Biochemist: The target is a DUF4268 domain-containing protein from a Thorarchaeota archaeon, and the site is a mostly helical surface with adjoining loops. The binder is a nanobody, numbered sequentially along its chain.

Target: MLCYLRWIRDTFEELDIEVNSDNERSIDRRVHALCRVDYENCSEAWNKLRELRAKNEEMFKTDLAQVLSSYT

Starting binder: QVQLVESGGGLVQAGGSLRLSCAASGFTSSIGAIHWYRQAPGKEREWVAAIFLRSGSTHYADSVKGRFTISRDNAKNTVYLQMNSLKPEDTAVYYCNVKDFSDDPDFYEYWGQGTQVTVSS

Predicted starting complex, target first:
């Protein structure tokens, strides 16, 4: 389960990314990879996502769009 | 293997323009975007712009919006950064960057060697 899903939902909607039971795990793996965090460490991935967004929100959205482009 | 080579840097006066090039070779159609970053001495590396290769959509950091334009040459694997209305704070080494996503849960990141841009007041 994506612990950050509620926090990131507006961004995912902006990027036209739909999370469902078929793609949830693969989306989560790509998000962990973007964060450089070992898989199944969701709280650390979420901390990194917050850090990335705070540094530069446009870069954050661009990186998310790139890593999740196959789910749009 | 992916290689990235930046060129077009130099010395220019404030208010001037430069055009940077990023020549990419060895990448596959799975590379979705090419990014520009910059790093001034003693500062953290800063994202500047990106272009998505399939859609052509472009994205910019707030600090460069309206002054910089990223584009690509459809006939070549070359991405450009047109930098107008340059300011001394734009002085940095500019790098292009590619994140290569395969079916692997991780990804490879490639950087060029950089090109120096110096904007004198």
């Amino acid at each position: 389960m994506l612990c950050y899903l509620r926090w990131i939902r507006d961004t995912f909607e902006e990027l036209d990314i739909e999370v469902n039971s078929d793609n949830e795990r693969s989306i989560d793996r790509r998000v962990h990879a973007l964060c450089r965090v070992d898989y199944e460490n969701c709280s650390e991935a979420w901390n990194k996502l917050r850090e990335l967004r705070a540094k530069n929100e446009e870069m954050f959205k661009t990186d998310l769009a790139q890593v999740l482009s196959s789910y749009t | 293997q992916v290689q990235l080579v930046e060129s077009g840097g130099g010395l220019v006066q404030a208010g001037g323009s430069l055009r940077l090039s990023c020549a990419a070779s060895g990448f596959t159609s799975s590379i979705g975007a090419i990014h520009w970053y910059r790093q001034a001495p003693g500062k953290e590396r800063e994202w500047v712009a990106a272009i998505f290769l399939r859609s052509g959509s472009t994205h910019y950091a707030d600090s460069v919006k309206g002054r910089f334009t990223i584009s690509r040459d459809n006939a070549k694997n070359t991405v450009y950064l047109q930098m107008n209305s340059l300011k001394p704070e734009d002085t940095a080494v500019y790098y292009c960057n590619v994140k290569d996503f395969s079916d692997d849960p991780d990804f490879y990141e490639y950087w060029g060697q950089g090109t120096q841009v110096t904007v004198s007041s």

Structural biologist: All the structures and outcomes here are computed predictions, with no measurements behind them.

Biochemist: What does D100E do? Asp100, in CDR3, has no steady target contact.

Structural biologist: It ranks lower than the start, and no reliable pose emerges. The contacts don't explain why.

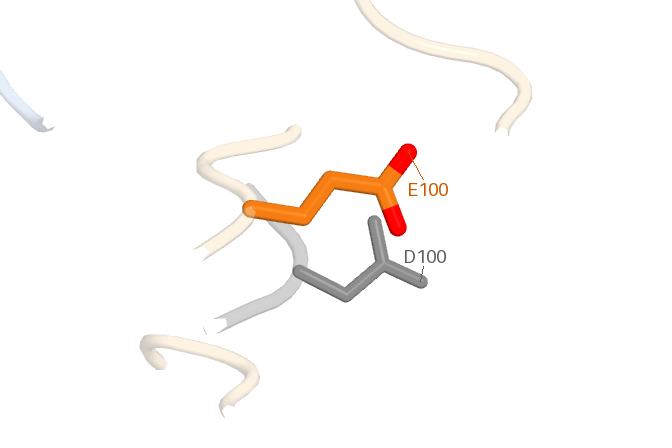
D100E, with no target residue near enough to draw; close-ups show old side chains gray, new ones orange and target residues blue. These views use one predicted model apiece and draw its polar contacts as dashes; a bond that most other predictions lack is treated as absent in the text.

Biochemist: And A33L with F52A? The binder's Ala33, in CDR1, touches target Gln66, while Phe52, in CDR2, covers target Thr62, Ala65 and Gln66.

Structural biologist: Predicted binding is weaker, with no dependable pose. Crowding by leucine or loss of the ring could be responsible.

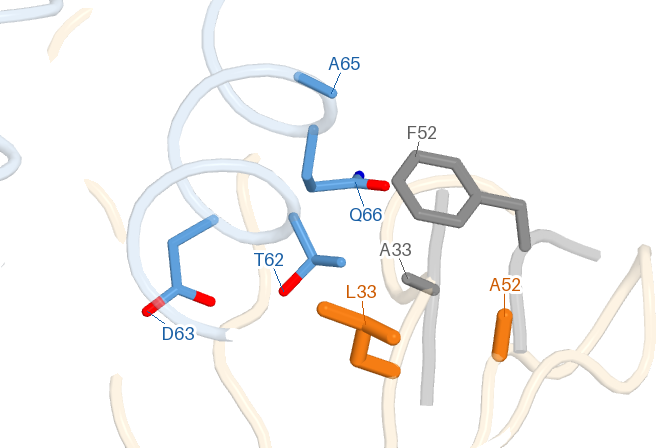
A33L and F52A beside target Thr62, Asp63, Ala65 and Gln66.

Biochemist: What about H59K with F101Y? His59 rests against target Thr62, and Phe101 against target Gln66 and Val67.

Structural biologist: This variant is less likely to bind, by the model. Its placement is uncertain, and neither edit can be singled out.

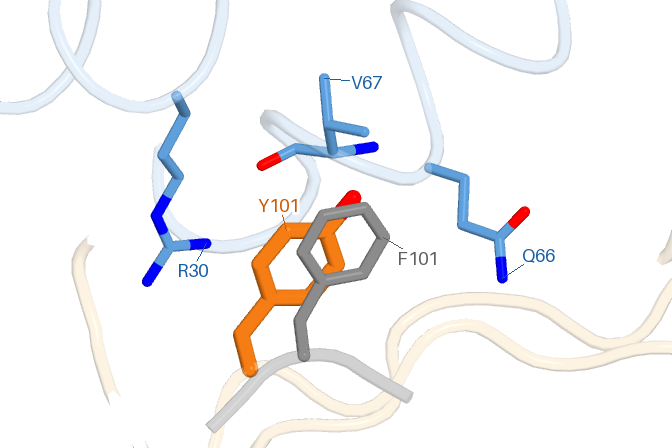
F101Y with target Arg30, Gln66 and Val67.

Biochemist: Gly32, in CDR1, only grazes target Gln66. How does G32I fare?

Structural biologist: It is predicted to strengthen binding greatly and becomes the current lead. Ile32 nestles against Gln66, binder Pro105 reaches target Arg30, and binder Phe107 leaves target Ala33. Replacing flexible glycine may steady the loop as well as add contact surface.

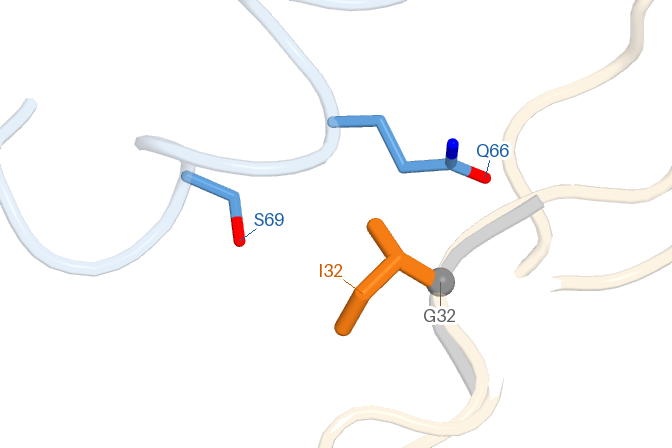
G32I near target Gln66 and Ser69.

Biochemist: What of F52V with H59K? Phe52 still covers its patch, and His59 now hydrogen-bonds to target Glu58 besides touching Thr62.

Structural biologist: The pair ranks far below the current lead and yields no convincing pose. Valine may be too short to replace the ring, though lysine could also contribute.

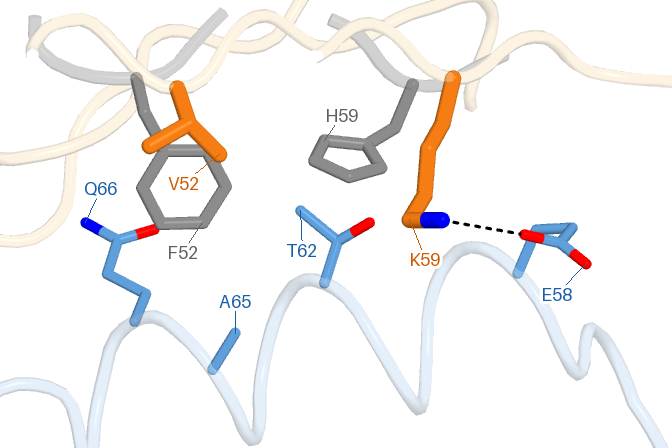
H59K and F52V with target Glu58, Thr62, Ala65 and Gln66.

Biochemist: And F101L with F107I? Phe101 lies against target Gln66 and Val67, and Phe107 against target Leu34 and Arg36.

Structural biologist: Together they are predicted to improve binding, and both are kept. Leu101 touches target Arg30 and Val67, with a backbone hydrogen bond to Arg30. Ile107 meets target Ala33, Leu34 and Val67. Smaller aliphatic side chains may fit this hydrophobic patch more closely, but neither edit can take sole credit.

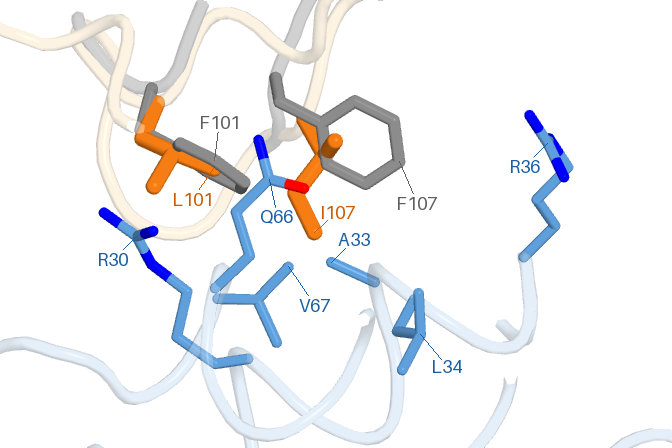
F107I and F101L among target Arg30, Ala33, Leu34, Arg36, Gln66 and Val67.

Biochemist: Binder Asp100 still has no steady partner. What does D100E do in this background?

Structural biologist: It is predicted to weaken binding. Glu100 finds no partner either, and although backbone hydrogen bonds appear elsewhere, binder Asp104 stops touching target Arg30. Perhaps the shorter aspartate better supports the loop's shape.

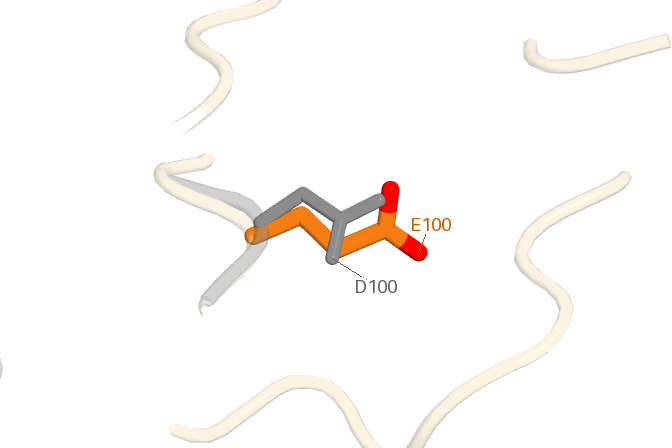
D100E, with no target residue close enough to show.

Biochemist: Glu109 in the binder forms a salt bridge with target Arg36. What happens with E109Q?

Structural biologist: Predicted binding is far weaker, and the model cannot settle on a pose. Glutamine is similar in size but neutral, which suggests that the charge matters.

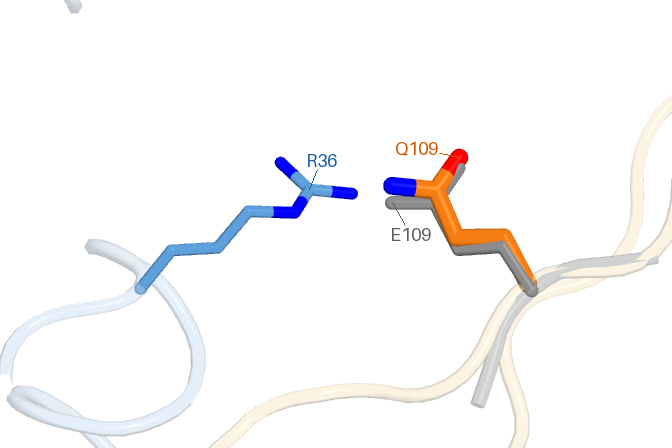
E109Q laid onto the earlier design's pose, beside target Arg36.

Biochemist: How about H35Y? His35 hydrogen-bonds to target Gln66.

Structural biologist: It ranks far lower. Tyr35 hydrogen-bonds to target Asp63 and Gln66 and presses against Thr62 and Gln66, while binder Trp47 loses Thr62. The larger ring may disturb neighbouring packing, so added hydrogen bonds need not help.

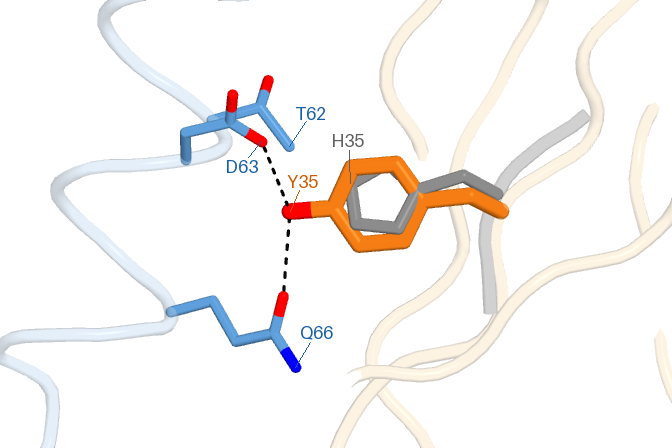
H35Y with target Thr62, Asp63 and Gln66.

Biochemist: And H35N with L101Y, changing that same histidine and the leucine against target Arg30 and Val67?

Structural biologist: By the model, this design is much less likely to bind, and its pose is unresolved. Asparagine might not reach Gln66, or tyrosine might crowd the patch.

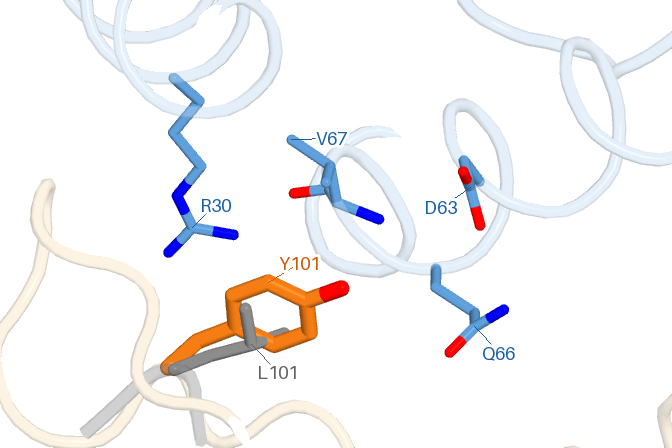
L101Y near target Arg30, Asp63, Gln66 and Val67.

Biochemist: Binder Ile31 makes no lasting target contact. What does I31N bring?

Structural biologist: Predicted binding is about the same, so the current lead stays. Asn31 hydrogen-bonds to target Ser69, but among other shifts, binder Glu44 loses its salt bridge to target Lys55. Gains and losses may cancel.

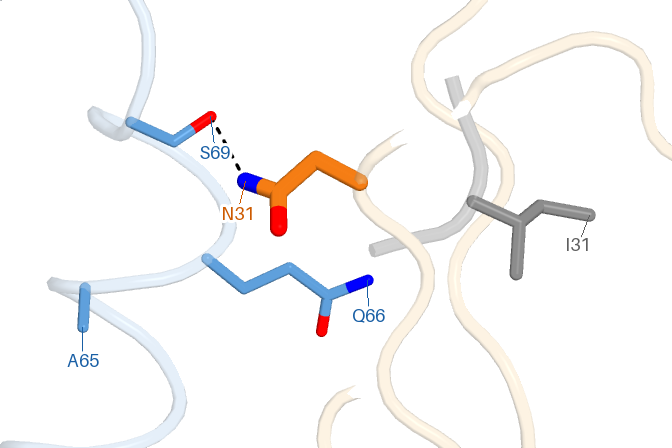
I31N with target Ala65, Gln66 and Ser69, the old binder laid onto the new pose.

Biochemist: And I32Q? In the current lead, Ile32 just brushes target Gln66 and Ser69.

Structural biologist: It ranks about level and is not kept. Gln32 hydrogen-bonds to Ser69. Having a side chain here may matter more than its being hydrophobic.

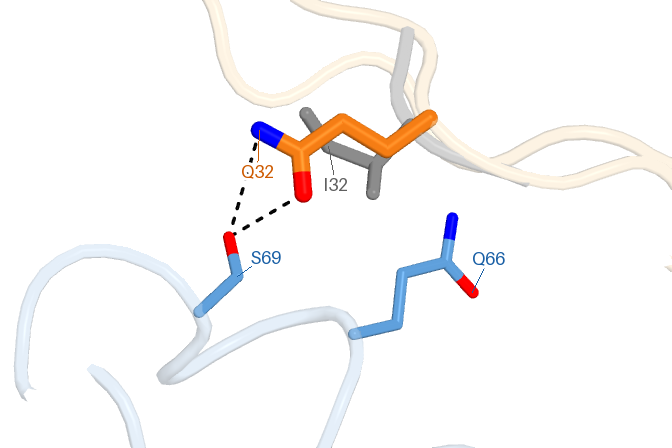
I32Q beside target Gln66 and Ser69.

Biochemist: What does F52S do, given that Phe52 lies across target Thr62, Ala65 and Gln66?

Structural biologist: It is predicted to impair binding severely. Ser52 has no steady contact, and binder Trp47 loses target Thr62. This trial isolates the position and suggests that the helix needs broad nonpolar cover, consistent with the earlier pairs containing alanine or valine here.

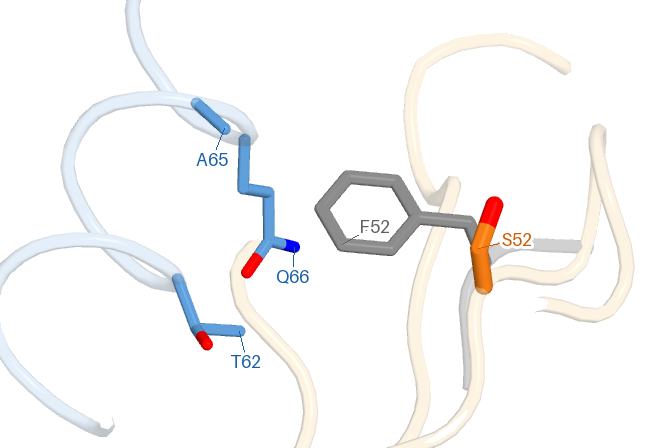
F52S with target Thr62, Ala65 and Gln66.

Biochemist: Arg54, in CDR2, has no consistent target contact. How does R54G compare?

Structural biologist: Predicted binding is stronger, making this the current lead. Gly54 has no steady contact either, though binder Ile107 gains a backbone hydrogen bond to target Arg36. That bond also appears in lower-ranking variants, so the contacts leave the gain unexplained.

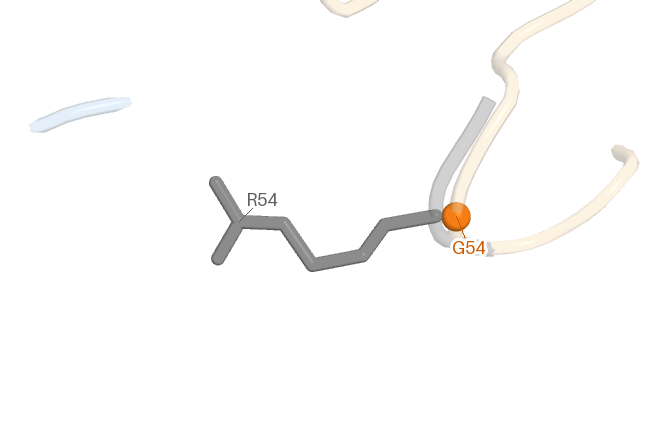
R54G, with no target residue within drawing range.

Biochemist: What about H35L with P105D? His35 bonds to target Gln66, and Pro105 now leans on target Arg29.

Structural biologist: They are predicted to weaken binding sharply, leaving no trustworthy pose. Leucine's side chain cannot hydrogen-bond, and removing proline may loosen CDR3; either could matter.

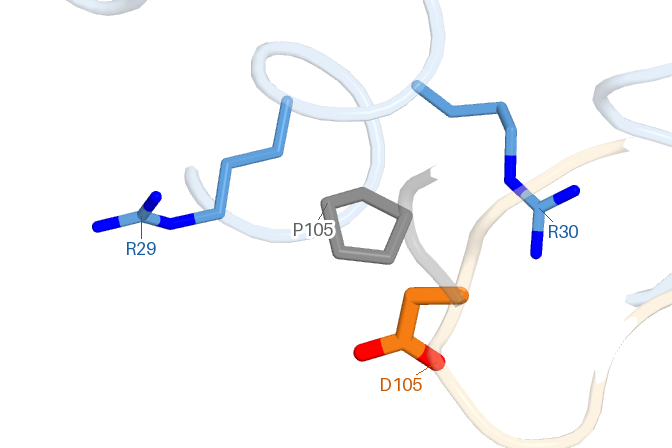
P105D laid onto the earlier design's pose, near target Arg29 and Arg30.

Biochemist: And P105Y with D106W? Pro105 contacts target Arg29, while Asp106 only skims target Arg30.

Structural biologist: That design ranks lower. Tyr105 hydrogen-bonds to target Arg29 and touches it and Tyr39, while Trp106 meets target Arg36. However, binder Trp47 loses target Asn56, binder His59 its hydrogen bond to target Glu58, and binder Leu101 its packing against target Arg30. The bulky rings may shift the binder off established contacts.

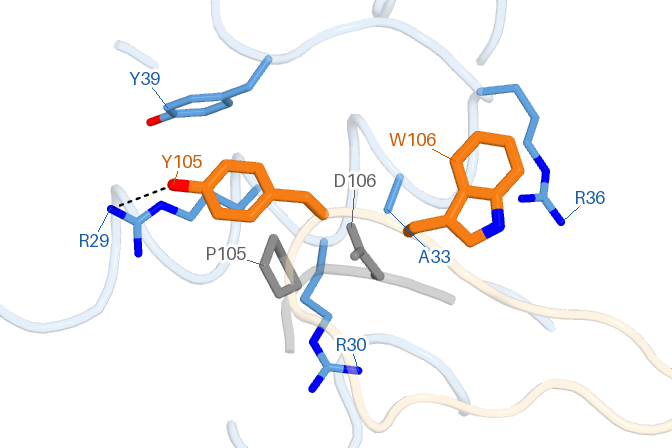
P105Y and D106W among target Arg29, Arg30, Ala33, Arg36 and Tyr39.

Biochemist: Which design is best overall?

Structural biologist: The one carrying G32I, R54G, F101L and F107I. It ranks far above the start, with a confidently predicted interface.

Its sequence: QVQLVESGGGLVQAGGSLRLSCAASGFTSSIIAIHWYRQAPGKEREWVAAIFLGSGSTHYADSVKGRFTISRDNAKNTVYLQMNSLKPEDTAVYYCNVKDLSDDPDIYEYWGQGTQVTVSS

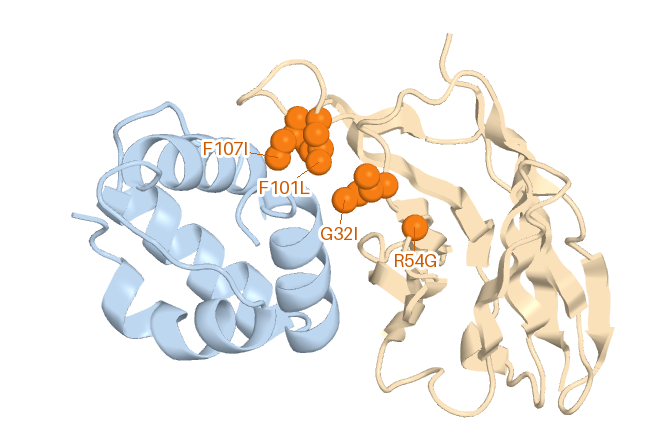
The whole final complex, target pale blue and binder pale orange, with side chains that differ from the start as orange spheres.

Biochemist: So what does this target want from a binder?

Structural biologist: The predictions favor aromatic cover from binder Trp47 and Phe52 along the target helix around Thr62, with binder His35 hydrogen-bonding to target Gln66 and isoleucine or glutamine rather than glycine at binder position 32. In CDR3, they favor the aliphatic pair Leu101 and Ile107 against the target's Arg30, Ala33, Leu34 and Val67, and a negative charge at 109 facing target Arg36. Binder Glu44 and Lys99 form modelled salt bridges with target Lys55 and Asp63 respectively, though no trial varies them or Trp47. Away from direct contact, glycine is preferred to arginine at binder position 54, and aspartate to glutamate at 100.

The predictions argue against shrinking the binder's Phe52, replacing His35, neutralizing Glu109 or putting large rings at both 105 and 106. They give little reason to add new contacts at the expense of established ones.